# Nanobody replacements at the surface of a helix-turn-helix protein

The target is a DNA-binding helix-turn-helix protein from *Phascolarctobacterium*, possibly a single domain of it. The site is mostly helical and combines exposed leucines and tyrosines with arginines and serines.

Target sequence: MFAEKYRSIGLNILYYRRLKGLSQEALSIKAGLTRSYISKIERGAARCGLEVFFLIAQALEVDPAELISDLPPGTESAQK

Starting nanobody: QVQLQESGGGLVQPGGSLRLSCAASGDFDSINLVGWYRQAPGHQRELVAVKNSGRYGGYTESVKGRFTISRDNARKMVYLQMNSLKPEDTAVYYCNAASVDVYSPSDEIIDYWGQGTQVTVSS

Predicted starting complex, target first:
């Protein structure tokens, strides 16, 4: 039902993981998950729940909003 | 199923600019993430820049504000514009492309690499 949303989230996780210089193994250890599960999430093949999502954001040291957002990295909410 | 070939490396003075090009052949449309890595003698290969199709580029701290990654899907090209070059930027630069296989039982991200292009910034 939300396949493209989970694919987008997965690609953002992959993007930030590589930006942070982490292997899938290293991220899985930091997040308390398996490497296989990280791989499935990044490919959009698994649909993680909120707890797993926040564990990944914490392990990546990124704002969780950046993992959902289509905006450029570091874009802030409008100040209007 | 993607081949990458870099060009545009060379010798440049500090403060100079270079633009690296990476020509892709094969199924470039399947590529989800592009990047540039570099390796200096005696060092491990390190990320320089990374970009997915829907976002601006991300950069390692040492090159932020000086380097810009871009992707041209129509021409099947990836670029790295390098400005304000410093001697510490001296390295072999590698183009990278990554594909995810949503339809395969494989757990793998598939990476493609170019053969590298030398960038030398000499005082």
């Amino acid at each position: 039902m939300f396949a493209e949303k989970y694919r987008s989230i997965g690609l953002n996780i992959l993007y930030y993981r590589r930006l942070k210089g982490l292997s899938q193994e290293a991220l899985s250890i930091k997040a308390g998950l398996t490497r296989s599960y990280i791989s499935k999430i990044e490919r959009g093949a698994a649909r993680c729940g909120l707890e797993v999502f926040f564990l990944i954001a914490q392990a990546l040291e990124v704002d969780p909003a950046e993992l959902i957002s289509d905006l450029p990295p570091g874009t802030e909410s409008a100040q209007k | 199923q993607v081949q990458l070939q870099e060009s545009g490396g060379g010798l440049v003075q500090p403060g100079g600019s270079l633009r690296l090009s990476c020509a892709a052949s094969g199924d470039f449309d399947s590529i989800n993430l592009v990047g540039w890595y570099r390796q200096a003698p005696g060092h491990q290969r390190e990320l320089v820049a990374v970009k997915n199709s829907g976002r601006y580029g991300g950069y390692t701290e040492s090159v932020k504000g000086r380097f810009t990654i871009s992707r041209d899907n129509a021409r099947k090209m990836v670029y790295l514009q390098m400005n304000s070059l410093k001697p510490e930027d001296t390295a072999v630069y590698y183009c990278n492309a990554a594909s995810v296989d949503v339809y395969s039982p494989s757990d793998e991200i598939i990476d493609y690499w170019g053969q590298g292009t030398q960038v030398t910034v000499s005082s």

Residues are numbered sequentially along each chain, without an antibody numbering scheme. All structures and binding outcomes are computational estimates, and none has been measured. Each design is built on and compared with the current lead, initially the starting nanobody.

## The CDR loops around target Y15

The first design is G58F/Y59R/V100W. In CDR2, the G58 backbone hydrogen-bonds to target Y15 and Y59 grazes target L19, while V100 of CDR3 packs on target L11 and R43. The design is inferior by the score. F58 reaches target Y15, Y16 and P73, R59 makes a backbone hydrogen bond to Y15, and W100 adds target L14. However, the pose shifts and binder N32, L33 and V50 lose leucine contacts, suggesting that the added bulk displaces existing packing.

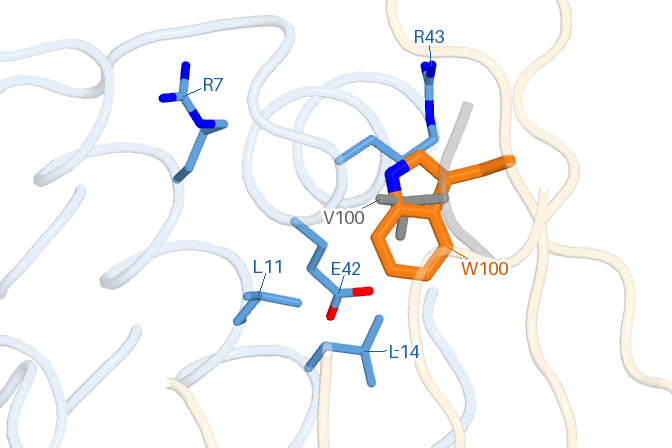
V100W (old side chain gray, new orange) with target L11, L14 and R43 (blue). Here and below, any dashes link polar atoms that lie close in one sampled model; the discussion ignores those that don't recur across predictions.

L33N/S106D/D111E alters CDR1 L33, which packs on target L14 and Y15, and two CDR3 residues: S106, marginally near target R43, and D111, salt-bridged to target R18. The modelled interface deteriorates sharply, with no reliable pose. Lost hydrophobic packing or a lengthened salt-bridge partner could be responsible.

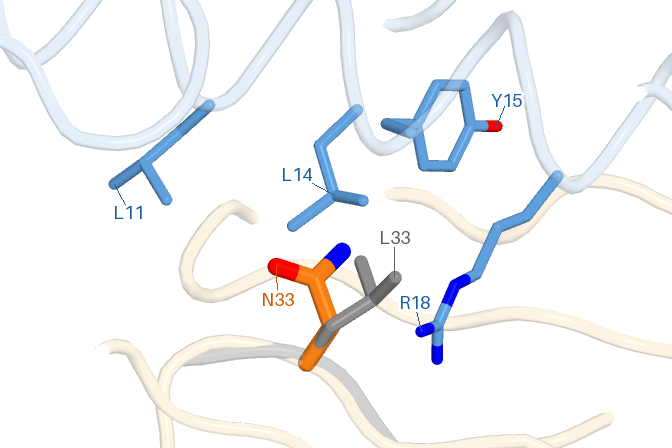
L33N, overlaid on the earlier pose, with target L14 and Y15.

R55Q/G58F/Y59L replaces G58 and two peripheral CDR2 residues, R55 near target D70, L71 and P73, and Y59 near target L19. It underperforms badly in silico and cannot be placed confidently. G58F recurs from the first design, but is not isolated.

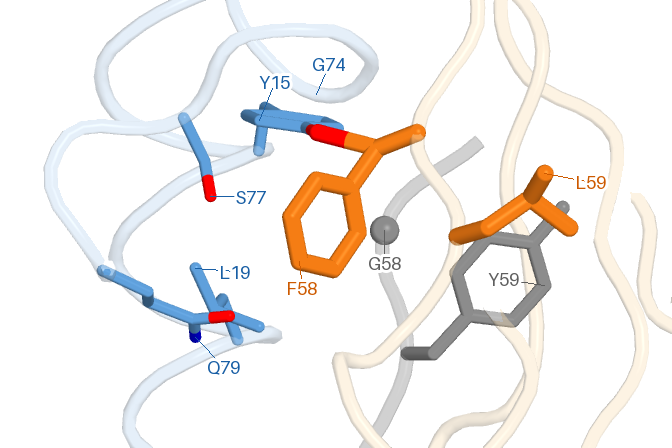
G58F/Y59L with target Y15 and L19.

L33Y exchanges the leucine on target L14 and Y15 for an aromatic residue. It is predicted to weaken binding greatly. No dependable pose emerges, perhaps because the ring does not fit the space an aliphatic side chain fills.

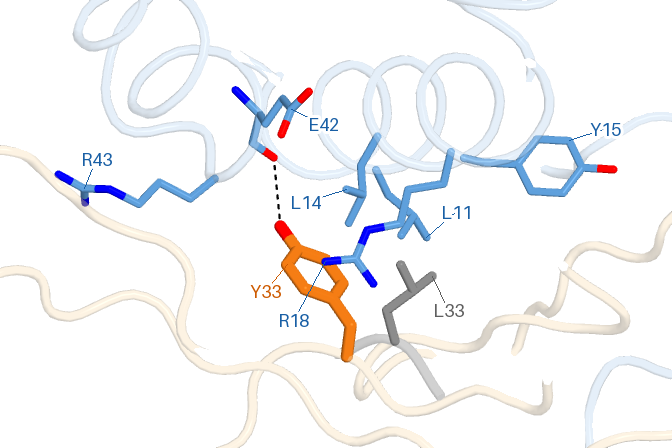
L33Y with target L11, L14, Y15 and R18.

G57F adds a ring to a CDR2 position that only brushes target Y15. The modelled interface improves, and this design becomes the current lead. F57 makes a backbone hydrogen bond to Y15 and packs on target E76. Neighbouring binder Y56 gains packing on target Y15 and Y16 and a hydrogen bond to the target E66 backbone, so the benefit may come from reseating the loop.

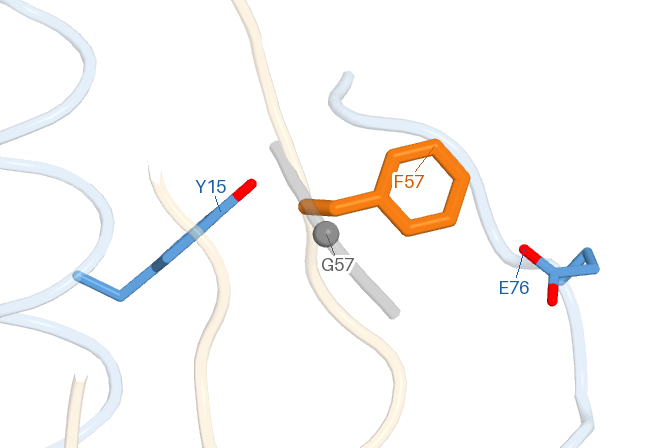
G57F with target Y15 and E76.

N52H changes a CDR2 residue in faint contact with target N12 and Y15. It is inferior by the score. H52 packs on target L11 and Y15 and hydrogen-bonds to N12, while binder V100 loses L11. These mostly favourable contacts do not explain the decline.

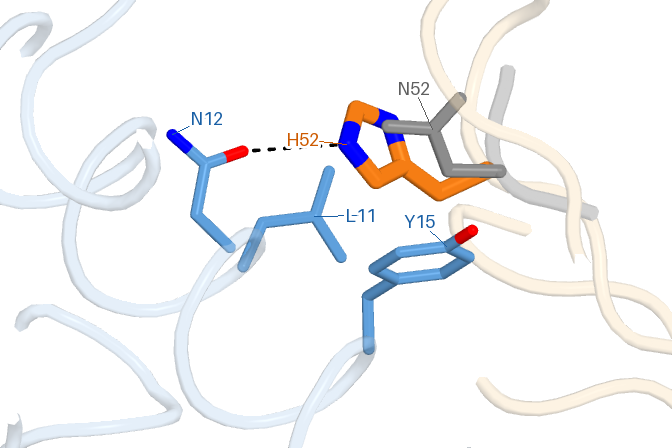
N52H with target L11, N12 and Y15.

## The arginine-rich flank and the hydrophobic centre

N52D/F57W/V102P alters N52, the F57 that contacts target Y15 and E76, and CDR3 V102, which skims target R7, R43 and G44. Predicted binding weakens markedly. Without a trustworthy pose, the effects of the new charge, larger ring and proline cannot be separated.

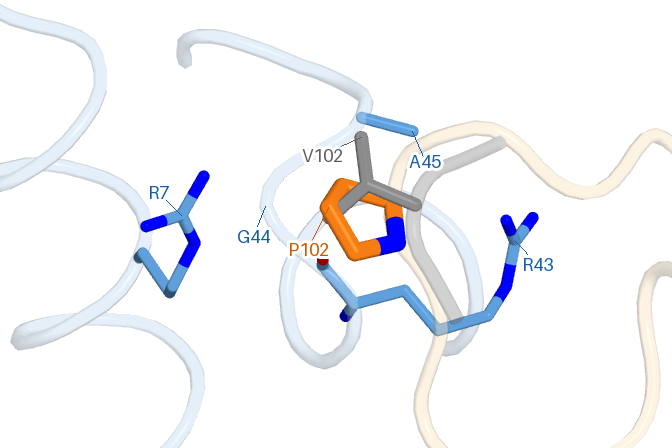
V102P with target R7, R43, G44 and A45.

D107N neutralizes a CDR3 aspartate that forms salt bridges with target R35 and R43 and hydrogen bonds with target S36 and S39. The score is essentially unchanged, and the current lead stands. N107 keeps the backbone bond to S39 and hydrogen-bonds to R43, although binder I109 loses its packing on R43. The negative charge appears dispensable.

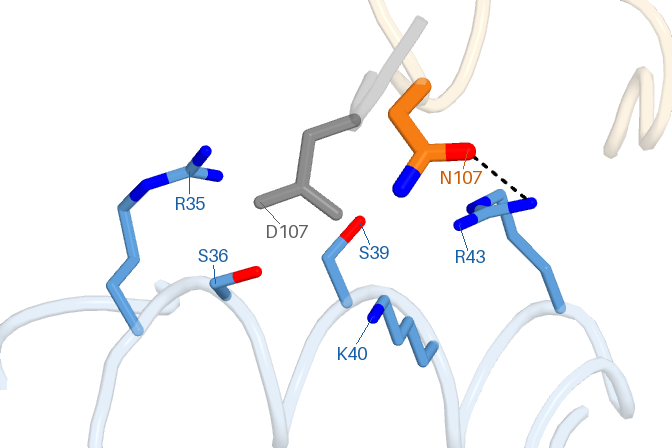
D107N with target R35, S36, S39 and R43.

V50Y enlarges a CDR2 valine resting on target Y15 and L19. It is far inferior by the score and yields no credible pose. This position probably has little room to spare.

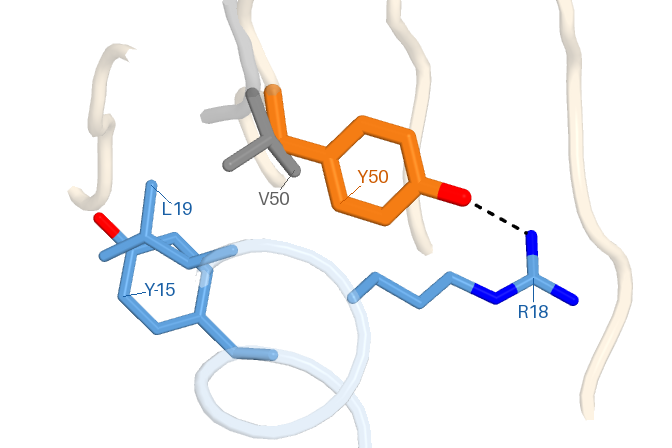
V50Y with target Y15, R18 and L19.

V50L/N52R/N96I/I109T alters V50 and N52 together with CDR3 N96, now only lightly touching target R18, and I109, which packs on target L14 and R43. The design underperforms severely in silico, its pose unresolved. Crowding at position 50, a smaller and more polar residue at 109, or either other replacement could contribute.

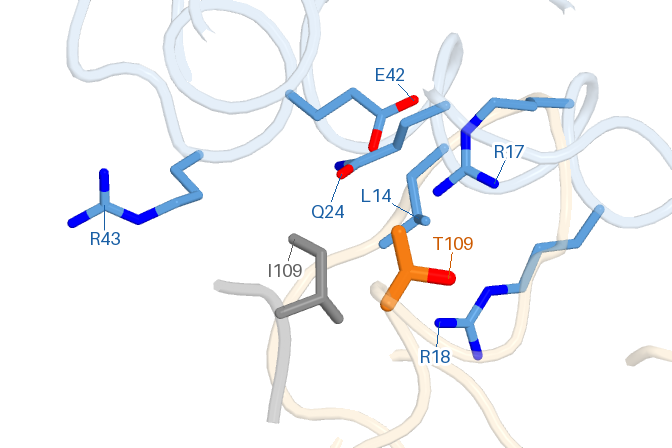
I109T, overlaid on the earlier pose, with target L14 and R43.

N52F puts a nonpolar ring in place of the asparagine near target N12 and Y15. The modelled interface deteriorates substantially. F52 packs on target L11, but the pose shifts: binder N32, L33 and V50 lose target L11, Y15 and L19, respectively, while CDR3 gains target L14 and G44. Unlike histidine, phenylalanine cannot hydrogen-bond to N12 through its side chain, and it may force the nanobody aside.

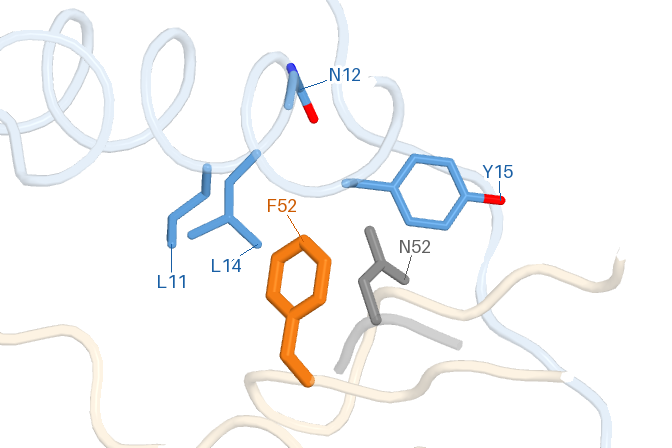
N52F with target L11, N12 and Y15.

G58Y alone replaces the glycine whose backbone bonds to target Y15. It is predicted to weaken binding sharply, leaving the pose uncertain. Consistent with the G58F designs, this spot may need glycine's small size or backbone flexibility.

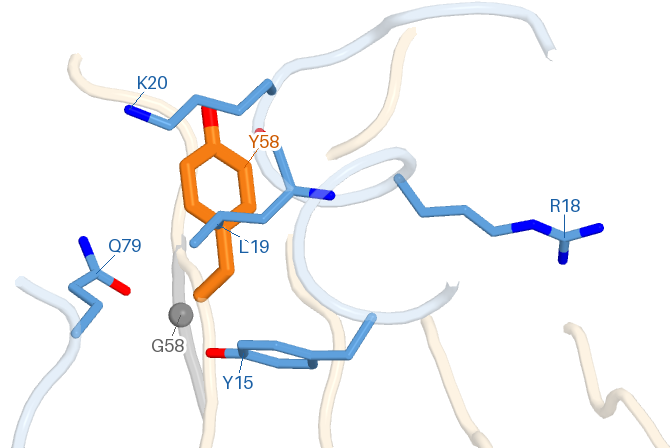
G58Y, overlaid on the earlier pose, with target Y15 and L19.

L33R/F57Y/G58H/S104Q changes L33, now packed on target L14, Y15 and R18, both F57 and G58 at Y15, and CDR3 S104 at the edge of target R43. It is much inferior by the score, with no convincing placement. A positive charge beside R18 and a ring at position 58 are both plausible causes.

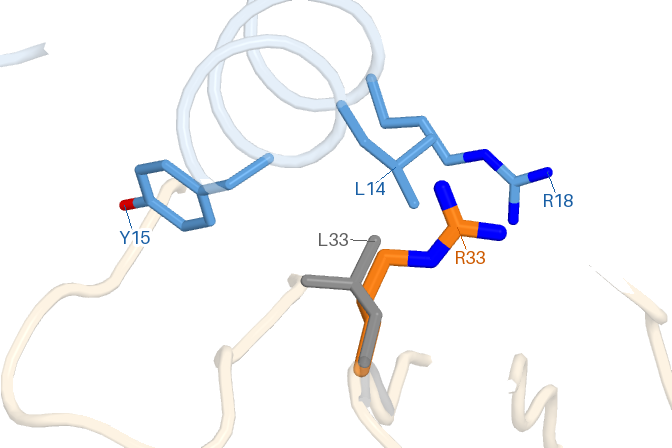
L33R, overlaid on the earlier pose, with target L14, Y15 and R18.

L33P replaces the same leucine with proline. Predicted binding falls steeply, and no pose is well supported. Proline may reach too little of target L14 and Y15 or distort CDR1.

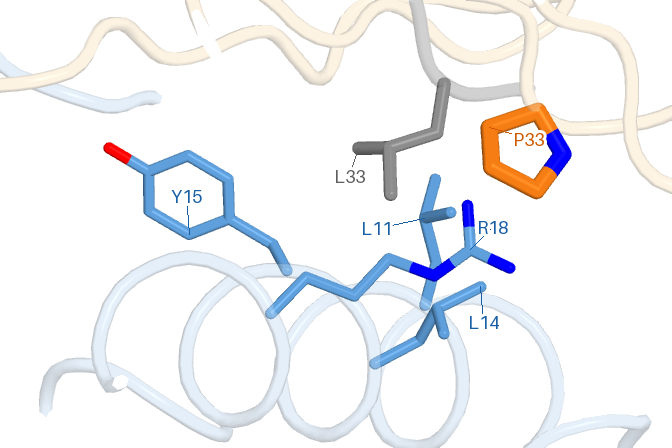
L33P with target L14, Y15 and R18.

## The CDR2 and CDR3 edges

L33I/N52H/V102P/D107G alters the leucine on target L14, Y15 and R18, the lightly engaged N52 and V102, and the aspartate paired with target R35 and R43. It outperforms the current lead in silico, and all four replacements are carried forward. I33 retains L14 and Y15, and H52 packs on target L11 and Y15 while bonding to target N12. P102 packs on target R7 and A45, the P102 and G107 backbones bond to R43, and G107 keeps the backbone bond to target S39. A closer fit of CDR3 may help, but no replacement can be credited individually. N52H is unfavourable alone, so its effect is either offset here or dependent on context.

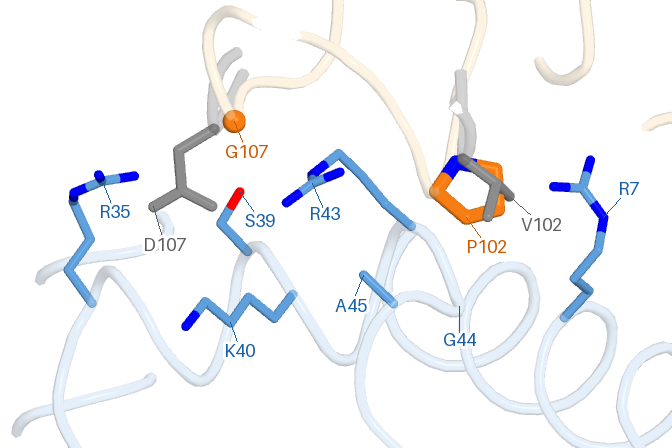
D107G/V102P with target R7, S39, R43 and A45.

Y56D replaces a CDR2 tyrosine that now rests on target P72. The modelled interface deteriorates greatly. D56 touches target Y15 and P73, and binder F57 loses a contact with target A78 gained in the preceding design. A small carboxylate probably suits this region of aromatic, proline and acidic residues poorly.

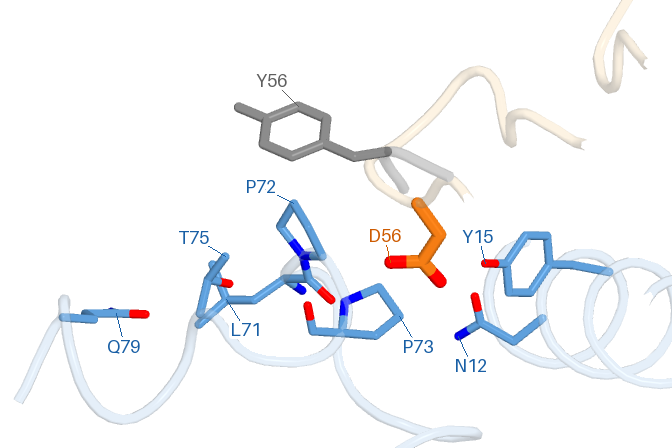
Y56D with target Y15, P72 and P73.

G54V/Y56F/G107N changes that tyrosine, CDR2 G54 on the fringe of target L11, and G107, whose backbone bonds to target S39 and R43. The design is superior by the score and becomes the current lead. V54 makes no consistent contact, while F56 packs on target N12, Y15, Y16 and D70. N107 hydrogen-bonds to target S36, S39, R43 and the K40 backbone. Binder V100 regains target L11, although F57 loses A78 and P102 loses its bond to R43. The aromatic packing and polar network are both plausible contributors, but neither is isolated.

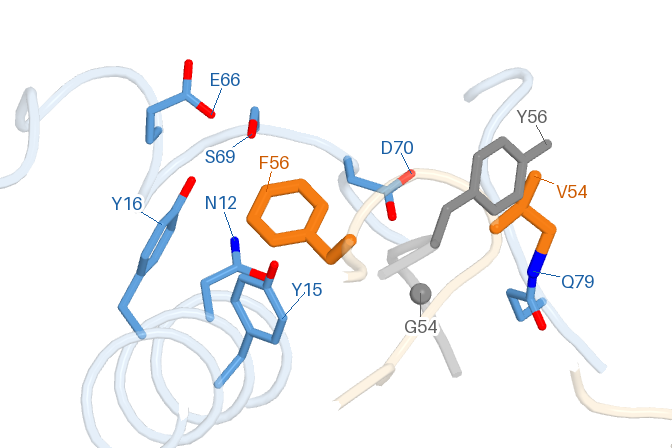
Y56F/G54V with target N12, Y15, Y16 and D70.

D101N/S106I/D111V alters CDR3 D101 and S106, both backbone-bonded to target R43, and D111, the salt-bridge partner of target R18. It is predicted to weaken binding considerably and gives no reliable pose. Valine cannot keep the salt bridge, and removing both acids may also reduce attraction to this basic surface.

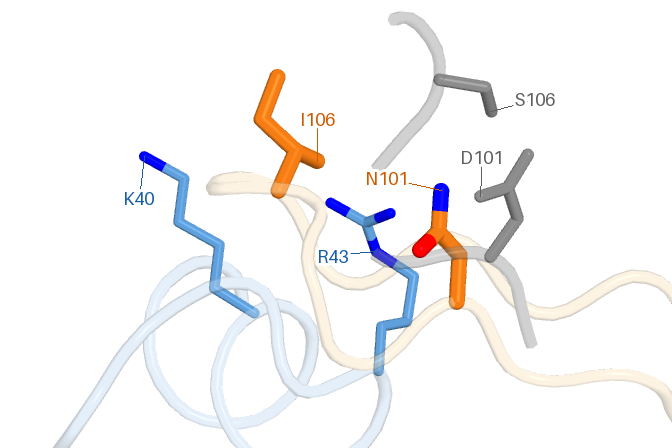
D101N/S106I, overlaid on the earlier pose, with target K40 and R43.

R55K/F56W/D101E/I109R changes R55 on target D70, F56 against target Y15 and Y16, D101 at target R43, and I109 on target L14 and R43. It underperforms heavily in silico, and its placement is uncertain. Arginine beside R43 may be repelled and tryptophan may be too large, though neither is tested alone.

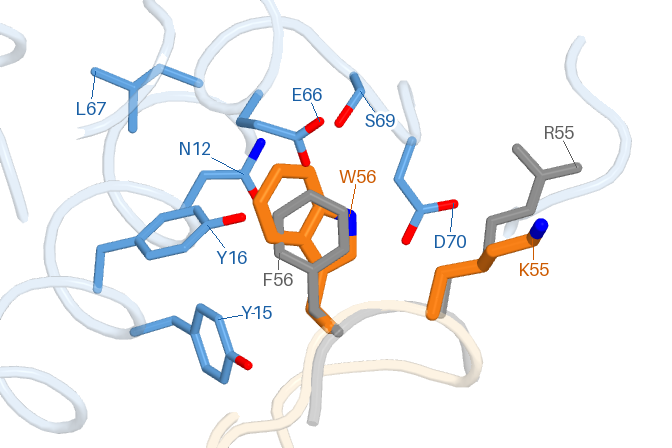
F56W/R55K, overlaid on the earlier pose, with target Y15, Y16 and D70.

## The interface as a whole

The best design is the lead established by G54V/Y56F/G107N. Relative to the start it carries L33I/N52H/G54V/Y56F/G57F/V102P/D107N, is far superior by the score, and has a confidently predicted interface.

Final nanobody: QVQLQESGGGLVQPGGSLRLSCAASGDFDSINIVGWYRQAPGHQRELVAVKHSVRFFGYTESVKGRFTISRDNARKMVYLQMNSLKPEDTAVYYCNAASVDPYSPSNEIIDYWGQGTQVTVSS

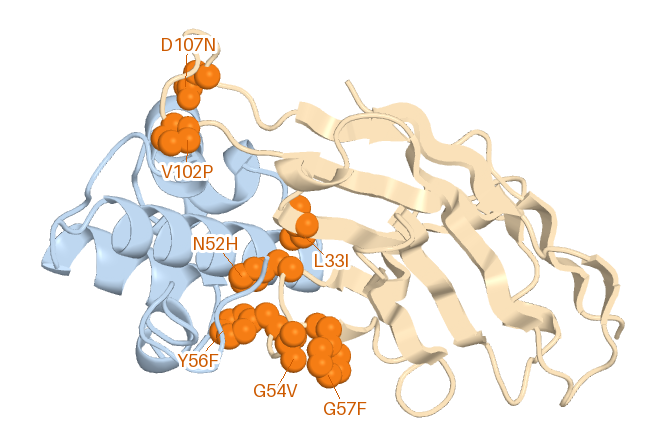
The final complex, with the target pale blue, the binder pale orange and side chains that differ from the start as orange spheres.

The predictions favour a close hydrophobic fit over target L11, L14, Y15 and L19, supplied by binder I33, L47, V50, V100 and I109. Position 33 suits leucine or isoleucine, and position 50 a compact valine. Around target Y15 and Y16, the favoured CDR2 has phenylalanines at 56 and 57 followed by glycine at 58. Histidine at 52 bonds to target N12, but appears in a lead only with other replacements.

On the polar flank, the best model engages target R43 through the CDR3 backbone at 101 and 106, with P102 against target R7, G44 and A45. Position 107 needs no charge, and asparagine there bonds to target S36, S39 and R43. Binder N96 and D111 meet target R18, and both designs that alter D111 fare poorly, although each contains other replacements.

The predictions argue against tyrosine at binder positions 33, 50 or 58, proline at 33, phenylalanine at 52 and aspartate at 56. They also disfavour bulk that wins new contacts while shifting the nanobody off the target's leucines.